# Antibody substitutions against a DUF4440 domain-containing protein from Polynucleobacter

Target sequence: MAANQNDIEVEAELLERQSVQYIQEQNWDALEAMLDPACQFIAKSGSYDRTSAMKLMKEMNLGPVEFKDFKVTQAGDNLIVSFCIAAIEYRDGTQLSPQFSPRLSVWKTQNGQRKCIAYADLIAS

Starting antibody Fv, numbered sequentially along each chain: VH: QVQLQQSGAELVRPGTSVKMSCKAAGYDFKLFRIGWIKQRPGHGLEWIGDIFPPMKRKNYNEKFKVKATLTADTSSVTAYMQLSSLTSEDSAIYYCTRLRRSAAEYWGQGTLVTVSA VL: DIVMTQSPSSLAMSVGQKVTLSCKSSQSVFNIFDDIDRLAWYQQKPGQSPKMLVYFADDRQSGVPDRFIGSGSGTDFTLTISSVQAEDLADYFCQQSEDLPLTFGAGTKLELK

Predicted complex (target, then binder):
């Protein structure tokens, strides 16, 4: 059955919220299982493979997160997800409360499961 | 000025538990992780784990994950470590530290634990 | 686990001499996210807690005398004491903070001749 636009937006939102929840809970096995082995991440600091992205997430001290403006398109077996996120992060004696900034992710279907294959953190400098 | 005041020495029996404290002062307790380090003669320094007090997020050395339990109370500005099922191998000095990107920037005076049969 | 190897294990020196202590890690402690070598040096005098001397390989902690100089990168690090003082007699430890579990070297004992 083809999913309607509302169904894929709900699914995409659940995927993104679940991944953040795993980071906050330090559930690294569950988080890594959401990532395809060939996954690529890009952020202001550079590009990362799955292993280095996991290391970065383990080093962050992530607090509360807010999401908005989900837009989802489906391209074959892939979901292309754009959204905005605002996250509080604690670093070296400071509490960072960044403004909403955009994200782009791509999720493919693998063995009946969605796996993230690309993630871009588009925080302006 | 940063201060970490640890609880006093403990003389305890094998098979029991001990809970020690680390009271922080001179900085904002909510902004830094507190680490715990074991020192025995001939065994050097071993990192046990750390805790981020406001979110109570913890990292454990796998060697100590069953042995040690880390907690913190932001209202009393105090971190705690409980050691369970004590053996003679647990006799050591235990330090709390305030971490800076996981380096131990400031150290408490240490809590001596002696496990005596 | 990253193994930290310090040498020598002990060293006897006269006041005023230059001392170089070595610390080698079994893998790089260079952090690619912030371009920092995650290596610290500690001093421990008898009966006292350790004290941080150097962080990030070459940054001296506030209040630490200029004679303590950290250097190195990747896997090879040194702590140099340019002119040893009597109060510098202590154990010296290196520690990596790049990867869990955090690990320390076995230490170098510095003694006065």
């Amino acid at each position: 059955m083809a999913a309607n636009q509302n169904d894929i937006e709900v699914e995409a939102e659940l995927l993104e919220r679940q991944s953040v929840q795993y980071i906050q809970e330090q559930n690294w096995d569950a988080l890594e299982a959401m990532l395809d082995p060939a996954c690529q991440f890009i952020a202001k600091s550079g590009s990362y493979d799955r292993t280095s992205a996991m290391k970065l997430m383990k080093e962050m001290n992530l607090g509360p997160v807010e999401f908005k403006d989900f837009k989802v398109t489906q391209a074959g077996d892939n979901l292309i997800v754009s959204f905005c996120i605002a996250a509080i992060e604690y670093r070296d004696g400071t509490q960072l409360s960044p403004q909403f900034s955009p994200r782009l992710s791509v999720w493919k279907t693998q063995n009946g499961q969605r796996k993230c294959i690309a993630y871009a953190d588009l925080i302006a400098s | 000025q940063v201060q970490l005041q640890q609880s006093g020495a403990e003389l305890v029996r094998p098979g029991t538990s001990v809970k020690m404290s680390c009271k922080a002062a001179g900085y904002d307790f909510k902004l830094f992780r507190i680490g715990w380090i074991k020192q025995r003669p001939g065994h050097g320094l071993e990192w046990i784990g750390d805790i981020f007090p406001p979110m109570k997020r913890k990292n454990y050395n796998e060697k100590f994950k069953v042995k040690a339990t880390l907690t913190a109370d932001t209202s009393s500005v105090t971190a705690y470590m409980q050691l369970s099922s004590l053996t003679s191998e647990d006799s050591a000095i235990y330090y709390c530290t305030r971490l800076r990107r996981s380096a131990a920037e400031y150290w408490g005076q240490g809590t001596l634990v002696t496990v005596s049969a | 686990d990253i193994v930290m190897t310090q040498s020598p294990s002990s060293l006897a020196m006269s006041v005023g001499q230059k001392v170089t202590l070595s610390c080698k890690s079994s893998q790089s402690v260079f952090n690619i996210f912030d371009d920092i070598d995650r290596l610290a040096w500690y001093q421990q005098k008898p009966g006292q807690s350790p004290k941080m001397l150097v962080y990030f390989a070459d940054d001296r902690q506030s209040g630490v005398p200029d004679r303590f100089i950290g250097s190195g990168s990747g896997t090879d690090f040194t702590l140099t004491i340019s002119s040893v003082q009597a109060e510098d007699l202590a154990d010296y430890f290196c520690q990596q903070s790049e990867d869990l579990p955090l690990t320390f070297g076995a230490g170098t004992k510095l003694e006065l001749k």

All structures and binding effects described here are predicted by computation, and none is measured.

1. What happens when light-chain D99G removes an acidic side chain from CDR-L3? The variant is level with the starting design by the score, so the start remains the incumbent. D99 forms a salt bridge with K55 on a target helix, whereas glycine makes no lasting contact. Light-chain E98 also stops resting against K55, while light-chain F33 picks up target S52. The D99 bridge appears dispensable, as charge pairs exposed to water often are.

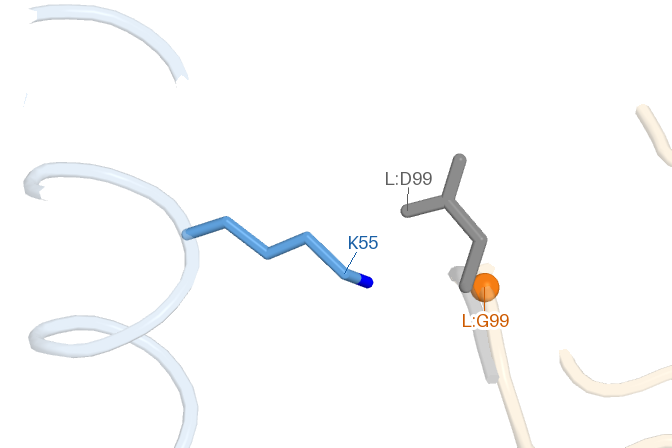
Light-chain D99G is shown near target K55, with the old side chain gray, the new one orange and target residues blue, as in all the close-ups. The close-ups each come from a single predicted structure, whose polar contacts are dashed; the description keeps to bonds found in a majority of the models.

2. How do heavy-chain F32Y and F52Y fare together with light-chain F33L and E98K? The combination is inferior by the score and is dropped. In the incumbent, heavy-chain F32 in CDR-H1 lies against target D92 and G93, and F52 in CDR-H2 against N61 and Y90. Light-chain F33 in CDR-L1 covers target Y48, K55 and L56, while E98 pairs with K55. The variant cannot be placed reliably on the target, so its contacts are unknown. A lysine facing target K55 could be repelled, but no single substitution can be blamed.

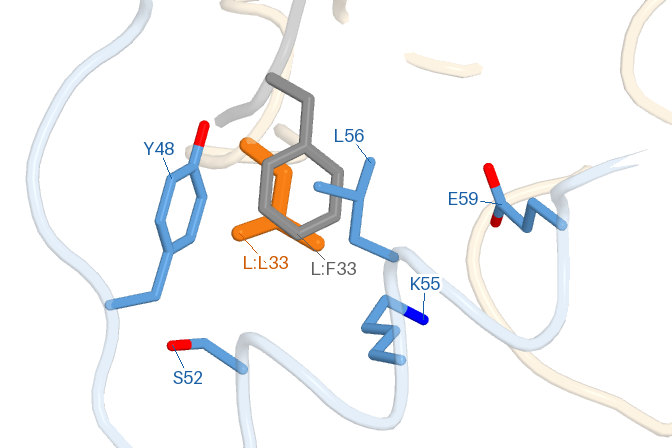
Light-chain F33L is shown with target Y48, S52, K55, L56 and E59.

3. What comes of heavy-chain L31Y and F32N, side by side in CDR-H1? By the score this pair is inferior, and the incumbent stays. L31 touches target G93 and shares a backbone-to-backbone hydrogen bond with it, while F32 covers D92 and G93. No dependable binding arrangement is predicted for the variant. Small, polar asparagine may cover this target loop poorly, or tyrosine may crowd it, but the two effects cannot be separated.

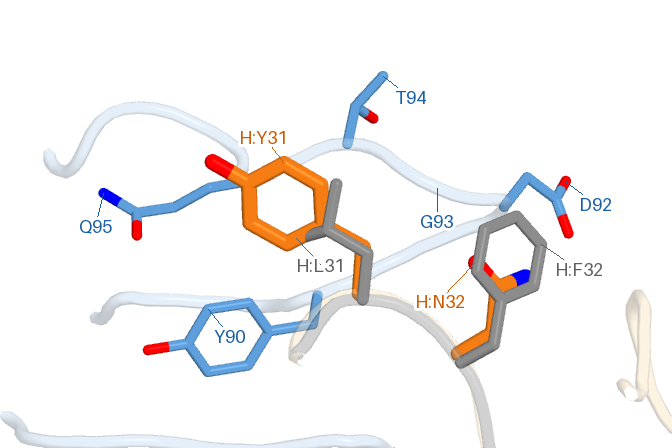
Heavy-chain L31Y and F32N are shown with target Y90, D92, G93, T94 and Q95.

4. What does heavy-chain R57L do in CDR-H2? It is inferior by the score and is not kept. R57 donates hydrogen bonds to the backbone of target Q24 and L62 and lies along Q26 and L62. With leucine, the modelled complex is too uncertain to read. Leucine is shorter and has no side-chain hydrogen-bond donor, so the likely loss is arginine's ability to tie two stretches of target backbone together.

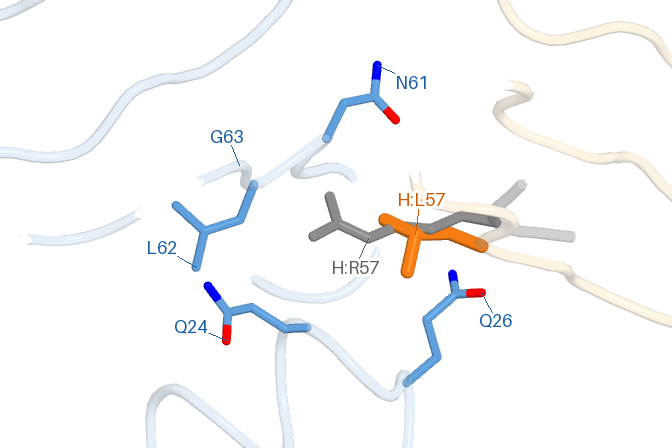
Heavy-chain R57L is shown with target Q24, Q26, N61, L62 and G63.

5. How does heavy-chain F32W compare with the incumbent? The variant is far superior by the score and takes its place. Tryptophan meets the same target residues as phenylalanine, D92 and G93. Elsewhere, heavy-chain R101 gains contact with target R91, and light-chain E98 no longer leans on K55. Glycine leaves the target backbone exposed, and the broader indole ring plausibly covers that surface more fully, although the contacts alone do not explain so large a gain.

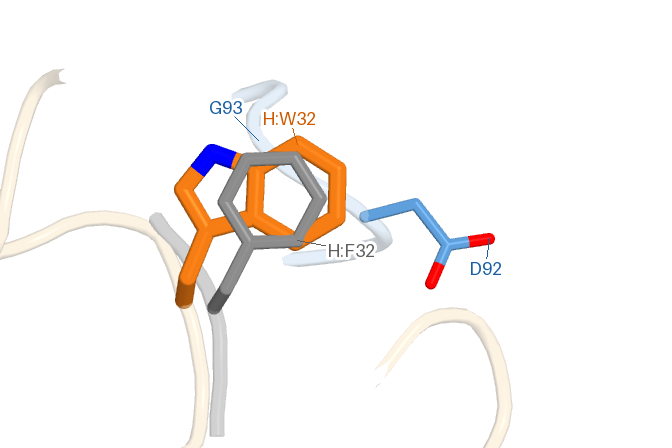
Heavy-chain F32W is shown with target D92 and G93.

6. With W32 in place, what is the effect of light-chain N31H in CDR-L1? The score rates it inferior, so N31 stays. Both asparagine and histidine hydrogen-bond to target E59. The variant even adds contacts, from heavy-chain R57 to target Q24 and L62 and from light-chain I32 to Y48. These changes do not account for the decline, and they show that extra contacts need not improve predicted binding.

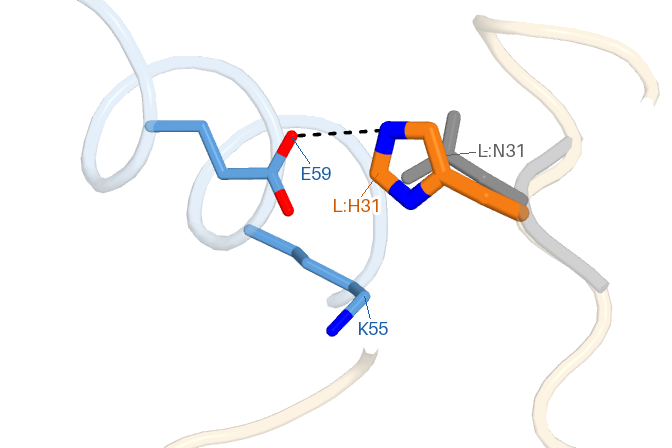
Light-chain N31H is shown with target K55 and E59.

7. Where do heavy-chain P54K in CDR-H2 and R100K in CDR-H3 leave the design? It is superior by the score, and both substitutions enter the incumbent. P54 has no persistent target contact, but K54 reaches target Y90. R100 only grazes target D92, whereas K100 settles against it, as heavy-chain R101 gives up its own close packing there. Lysine's flexible hydrocarbon stem can lie along an aromatic ring, and its charge suits an acidic neighbor. Either substitution, or both, could supply the gain.

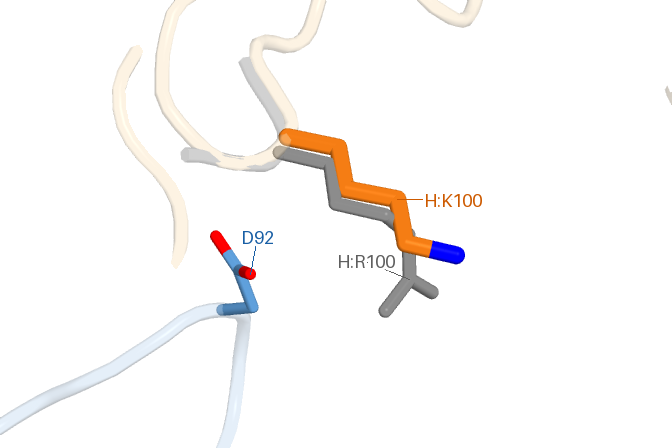
Heavy-chain R100K is shown with target D92.

8. What follows from heavy-chain L31I and M55L combined with light-chain F33R and L100F? This variant is superior by the score and becomes the incumbent with all four. Heavy-chain I31 keeps leucine's contacts with target Y90 and G93, and L55 adds N61 to methionine's contact with Y90. Light-chain F100 in CDR-L3 reaches target K58, where leucine had no steady partner.

Light-chain F33 lay against target Y48, K55, L56 and E59. R33 keeps L56, makes a backbone hydrogen bond with Y48 and forms a salt bridge with E89. It also rests against the like-charged target R91, which now pairs with light-chain D34. Heavy-chain S102 gains a hydrogen bond to target E59 as light-chain N31 loses one, and heavy-chain R57 trades the backbone of target L62 for that of M60. The new charge network looks useful, but this variant cannot divide the credit.

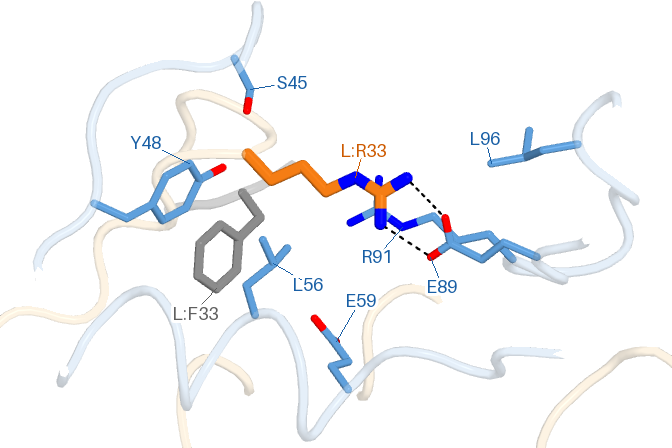
Light-chain F33R is shown with target S45, Y48, L56, E59, E89, R91 and L96.

9. What changes with heavy-chain I31T? The score is essentially unmoved, and the incumbent keeps I31. Threonine gives up the contact with target Y90 but still touches G93 and preserves the hydrogen bond between the two backbones. That bond needs no particular side chain, which may be why a smaller, more polar residue serves about as well.

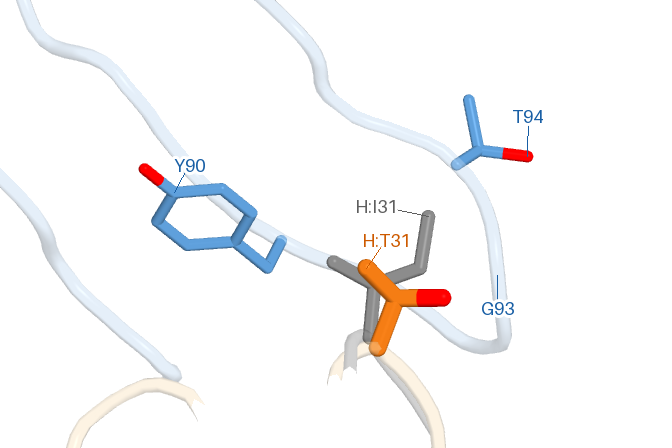
Heavy-chain I31T is shown with target Y90, G93 and T94.

10. How does the design respond to heavy-chain F52W with light-chain R33L? It is far inferior by the score, and neither is retained. F52 sits against target N61 and Y90, while R33 engages Y48, L56, E89 and R91. The prediction yields no trustworthy placement for the variant. Leucine cannot form the salt bridge to target E89, and tryptophan may be too bulky at heavy-chain 52, but their shares of the loss are unknown.

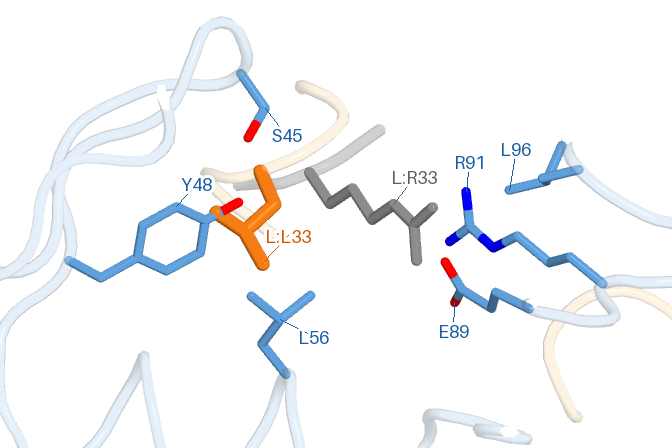
Light-chain R33L is shown with target Y48, L56, E89 and R91, the variant being laid onto the earlier design's pose.

11. What about heavy-chain I31R, K54R and S102Y alongside light-chain R33I? By the score the set is far inferior, leaving the incumbent unchanged. Heavy-chain R31 holds on to target G93 and exchanges the Y90 contact for a hydrogen bond to Q95. R54 meets Y90 as lysine does. Y102 in CDR-H3 lies against target E59 and now bonds to its backbone. Light-chain I33 touches Y48 and L56 but loses the Y48 hydrogen bond, the E89 salt bridge and the R91 contact. Those losses are a plausible cause, though three other substitutions accompany them.

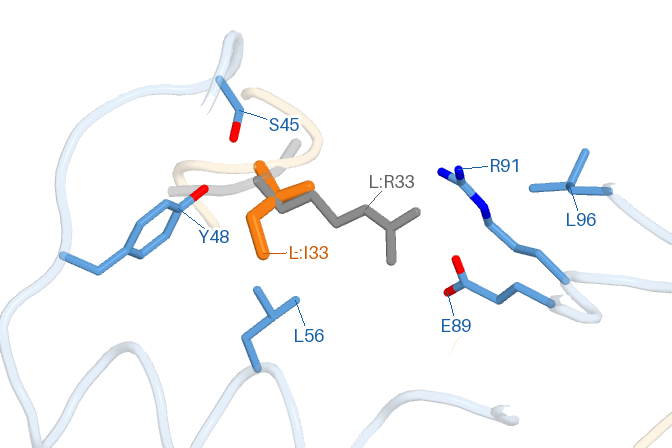
Light-chain R33I is shown with target S45, Y48, L56, E89, R91 and L96.

12. How does heavy-chain L55D turn out? Aspartate is inferior by the score, so L55 remains. Leucine nestles against target N61 and Y90, whereas aspartate leaves both and merely brushes L62. Heavy-chain R33 and R57 gain hydrogen bonds to target N61 and the L62 backbone, respectively, while S102 loses its bond to E59. A short, charged side chain probably cannot replace the nonpolar cover beside the Y90 ring.

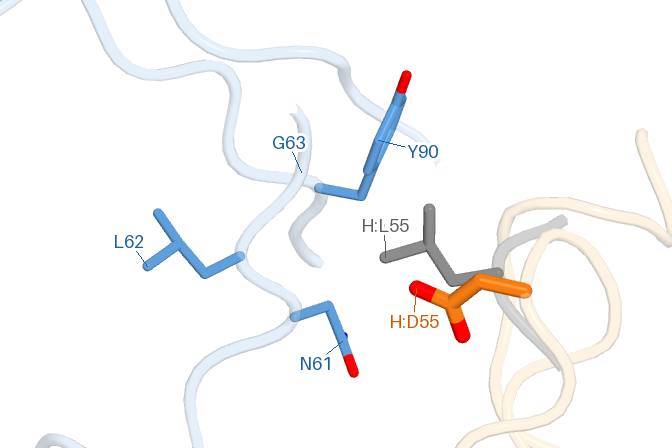
Heavy-chain L55D is shown with target N61, L62, G63 and Y90.

13. What results from heavy-chain F52I, K58R and R101T plus light-chain N31D? The score marks this variant far inferior, and it is set aside. Heavy-chain I52 still meets target N61 and Y90, and R58 keeps the backbone hydrogen bond to Q26. T101 hydrogen-bonds to target D92 but lacks arginine's salt bridge there and its contact with R91. Light-chain D31 loses asparagine's faint contact with target E59, perhaps through repulsion. Light-chain R33, although unchanged, switches its salt bridge from target E89 to E59 and loses its Y48 hydrogen bond. Disrupted charge pairing may explain the fall, but no substitution is isolated.

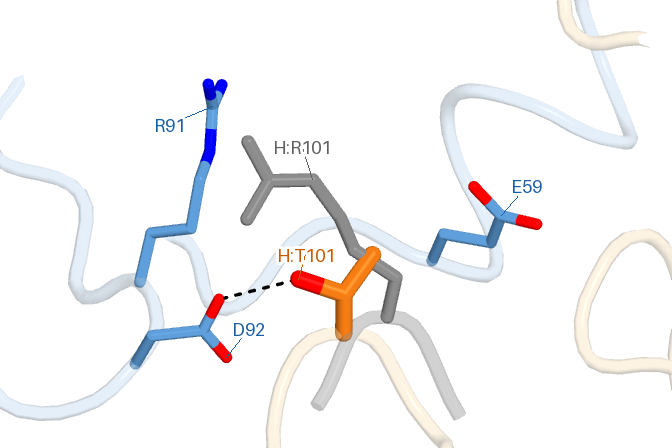
Heavy-chain R101T is shown with target E59, R91 and D92.

14. How do heavy-chain K54Y, K100N and S102H perform with light-chain I32S? Together they are far inferior by the score, and the incumbent stands. Heavy-chain Y54 maintains contact with target Y90, but N100 only skims D92, and H102 gives up serine's bond to E59 for a glancing contact with D92. Light-chain I32 in CDR-L1 covers G46 and Y48 on a target strand, which serine no longer holds. Heavy-chain N59 also loses its bond to target Q26, and R101 its contact with R91. A few hydrogen bonds appear elsewhere, but they seemingly fail to offset these scattered losses.

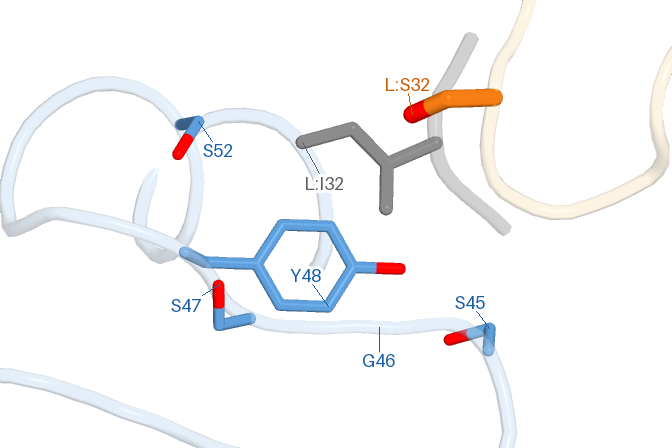
Light-chain I32S is shown with target S45, G46, S47, Y48 and S52.

15. What does light-chain R33F, a return to the starting residue, do on its own? It is far inferior by the score, so R33 is kept. Phenylalanine lies against target Y48, S52 and L56, but the Y48 hydrogen bond and E89 salt bridge disappear. The bridge from light-chain D34 to target R91 and the bond from heavy-chain S102 to E59 go too, while light-chain E98 renews contacts with K55. This single substitution shows that arginine matters in this background, probably by supporting a polar network that nonpolar residues cannot sustain. That also fits the variants carrying leucine or isoleucine here.

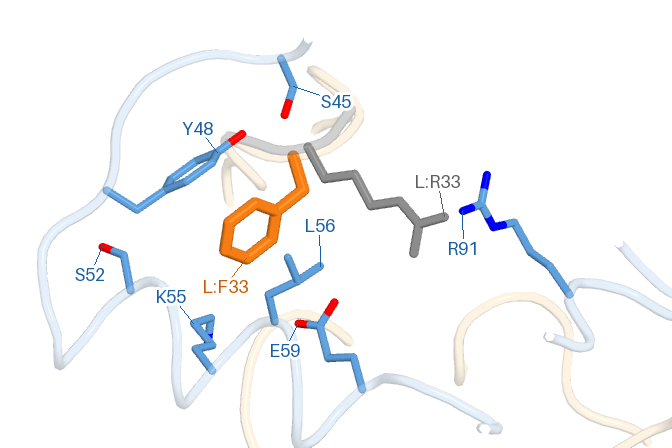
Light-chain R33F is shown with target S45, Y48, S52, K55, L56, E59 and R91.

16. What is the effect of heavy-chain K54A with K100H? The variant is about even with the incumbent by the score and does not replace it. A54 loses the contact with target Y90, while H100 lies against D92 as lysine does. Unless the two effects cancel, neither lysine is essential, and the earlier gain from introducing them may owe something to the removal of P54 or R100.

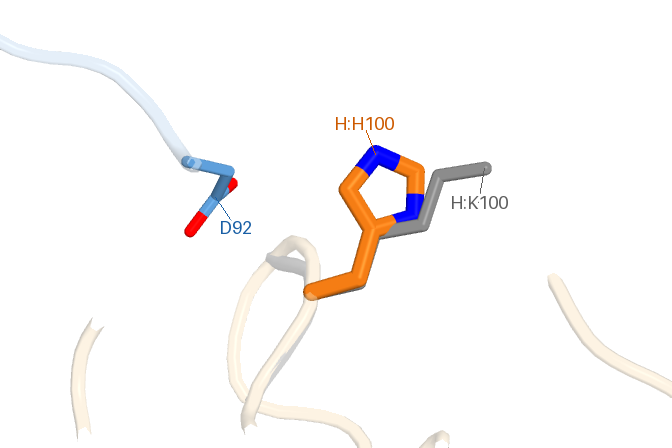
Heavy-chain K100H is shown with target D92.

The best design overall is variant 8, which is far superior to the start by the score and has a confidently predicted interface. It carries heavy-chain L31I, F32W, P54K, M55L and R100K, with light-chain F33R and L100F.

Final sequence: VH: QVQLQQSGAELVRPGTSVKMSCKAAGYDFKIWRIGWIKQRPGHGLEWIGDIFPKLKRKNYNEKFKVKATLTADTSSVTAYMQLSSLTSEDSAIYYCTRLKRSAAEYWGQGTLVTVSA VL: DIVMTQSPSSLAMSVGQKVTLSCKSSQSVFNIRDDIDRLAWYQQKPGQSPKMLVYFADDRQSGVPDRFIGSGSGTDFTLTISSVQAEDLADYFCQQSEDFPLTFGAGTKLELK

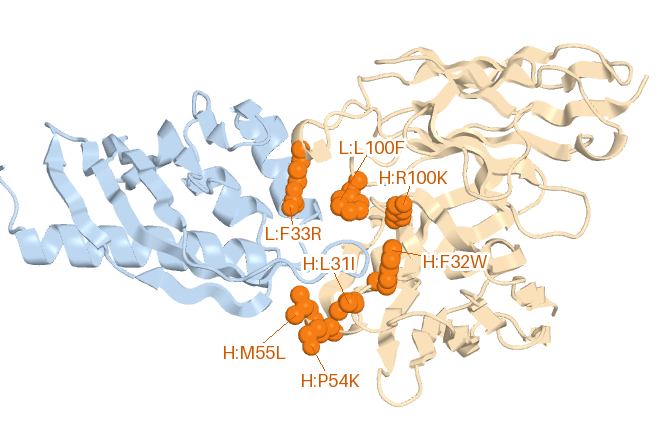
The whole final complex is shown with the target pale blue, the binder pale orange and the side chains that differ from the start as orange spheres.

The predictions favor a binder that grips the target loop from Y90 to G93. They prefer a broad aromatic ring at heavy-chain 32, with tryptophan over D92 and G93, and a nonpolar residue at heavy-chain 55 beside N61 and Y90. They also favor two arginines: light-chain R33, pairing with target E89 next to the bridge from light-chain D34 to R91, and heavy-chain R57, bonding to the target backbone, at I23 and M60 in the final design.

Heavy-chain F52 against target Y90, heavy-chain R101 paired with D92 and light-chain I32 against Y48 look worth preserving, although each is changed only in combination. There appears to be more freedom at heavy-chain 31, 54 and 100 and, in the starting design, at light-chain 99. The predictions disfavor nonpolar replacements for light-chain R33 or heavy-chain R57, aspartate at heavy-chain 55 and histidine at light-chain 31.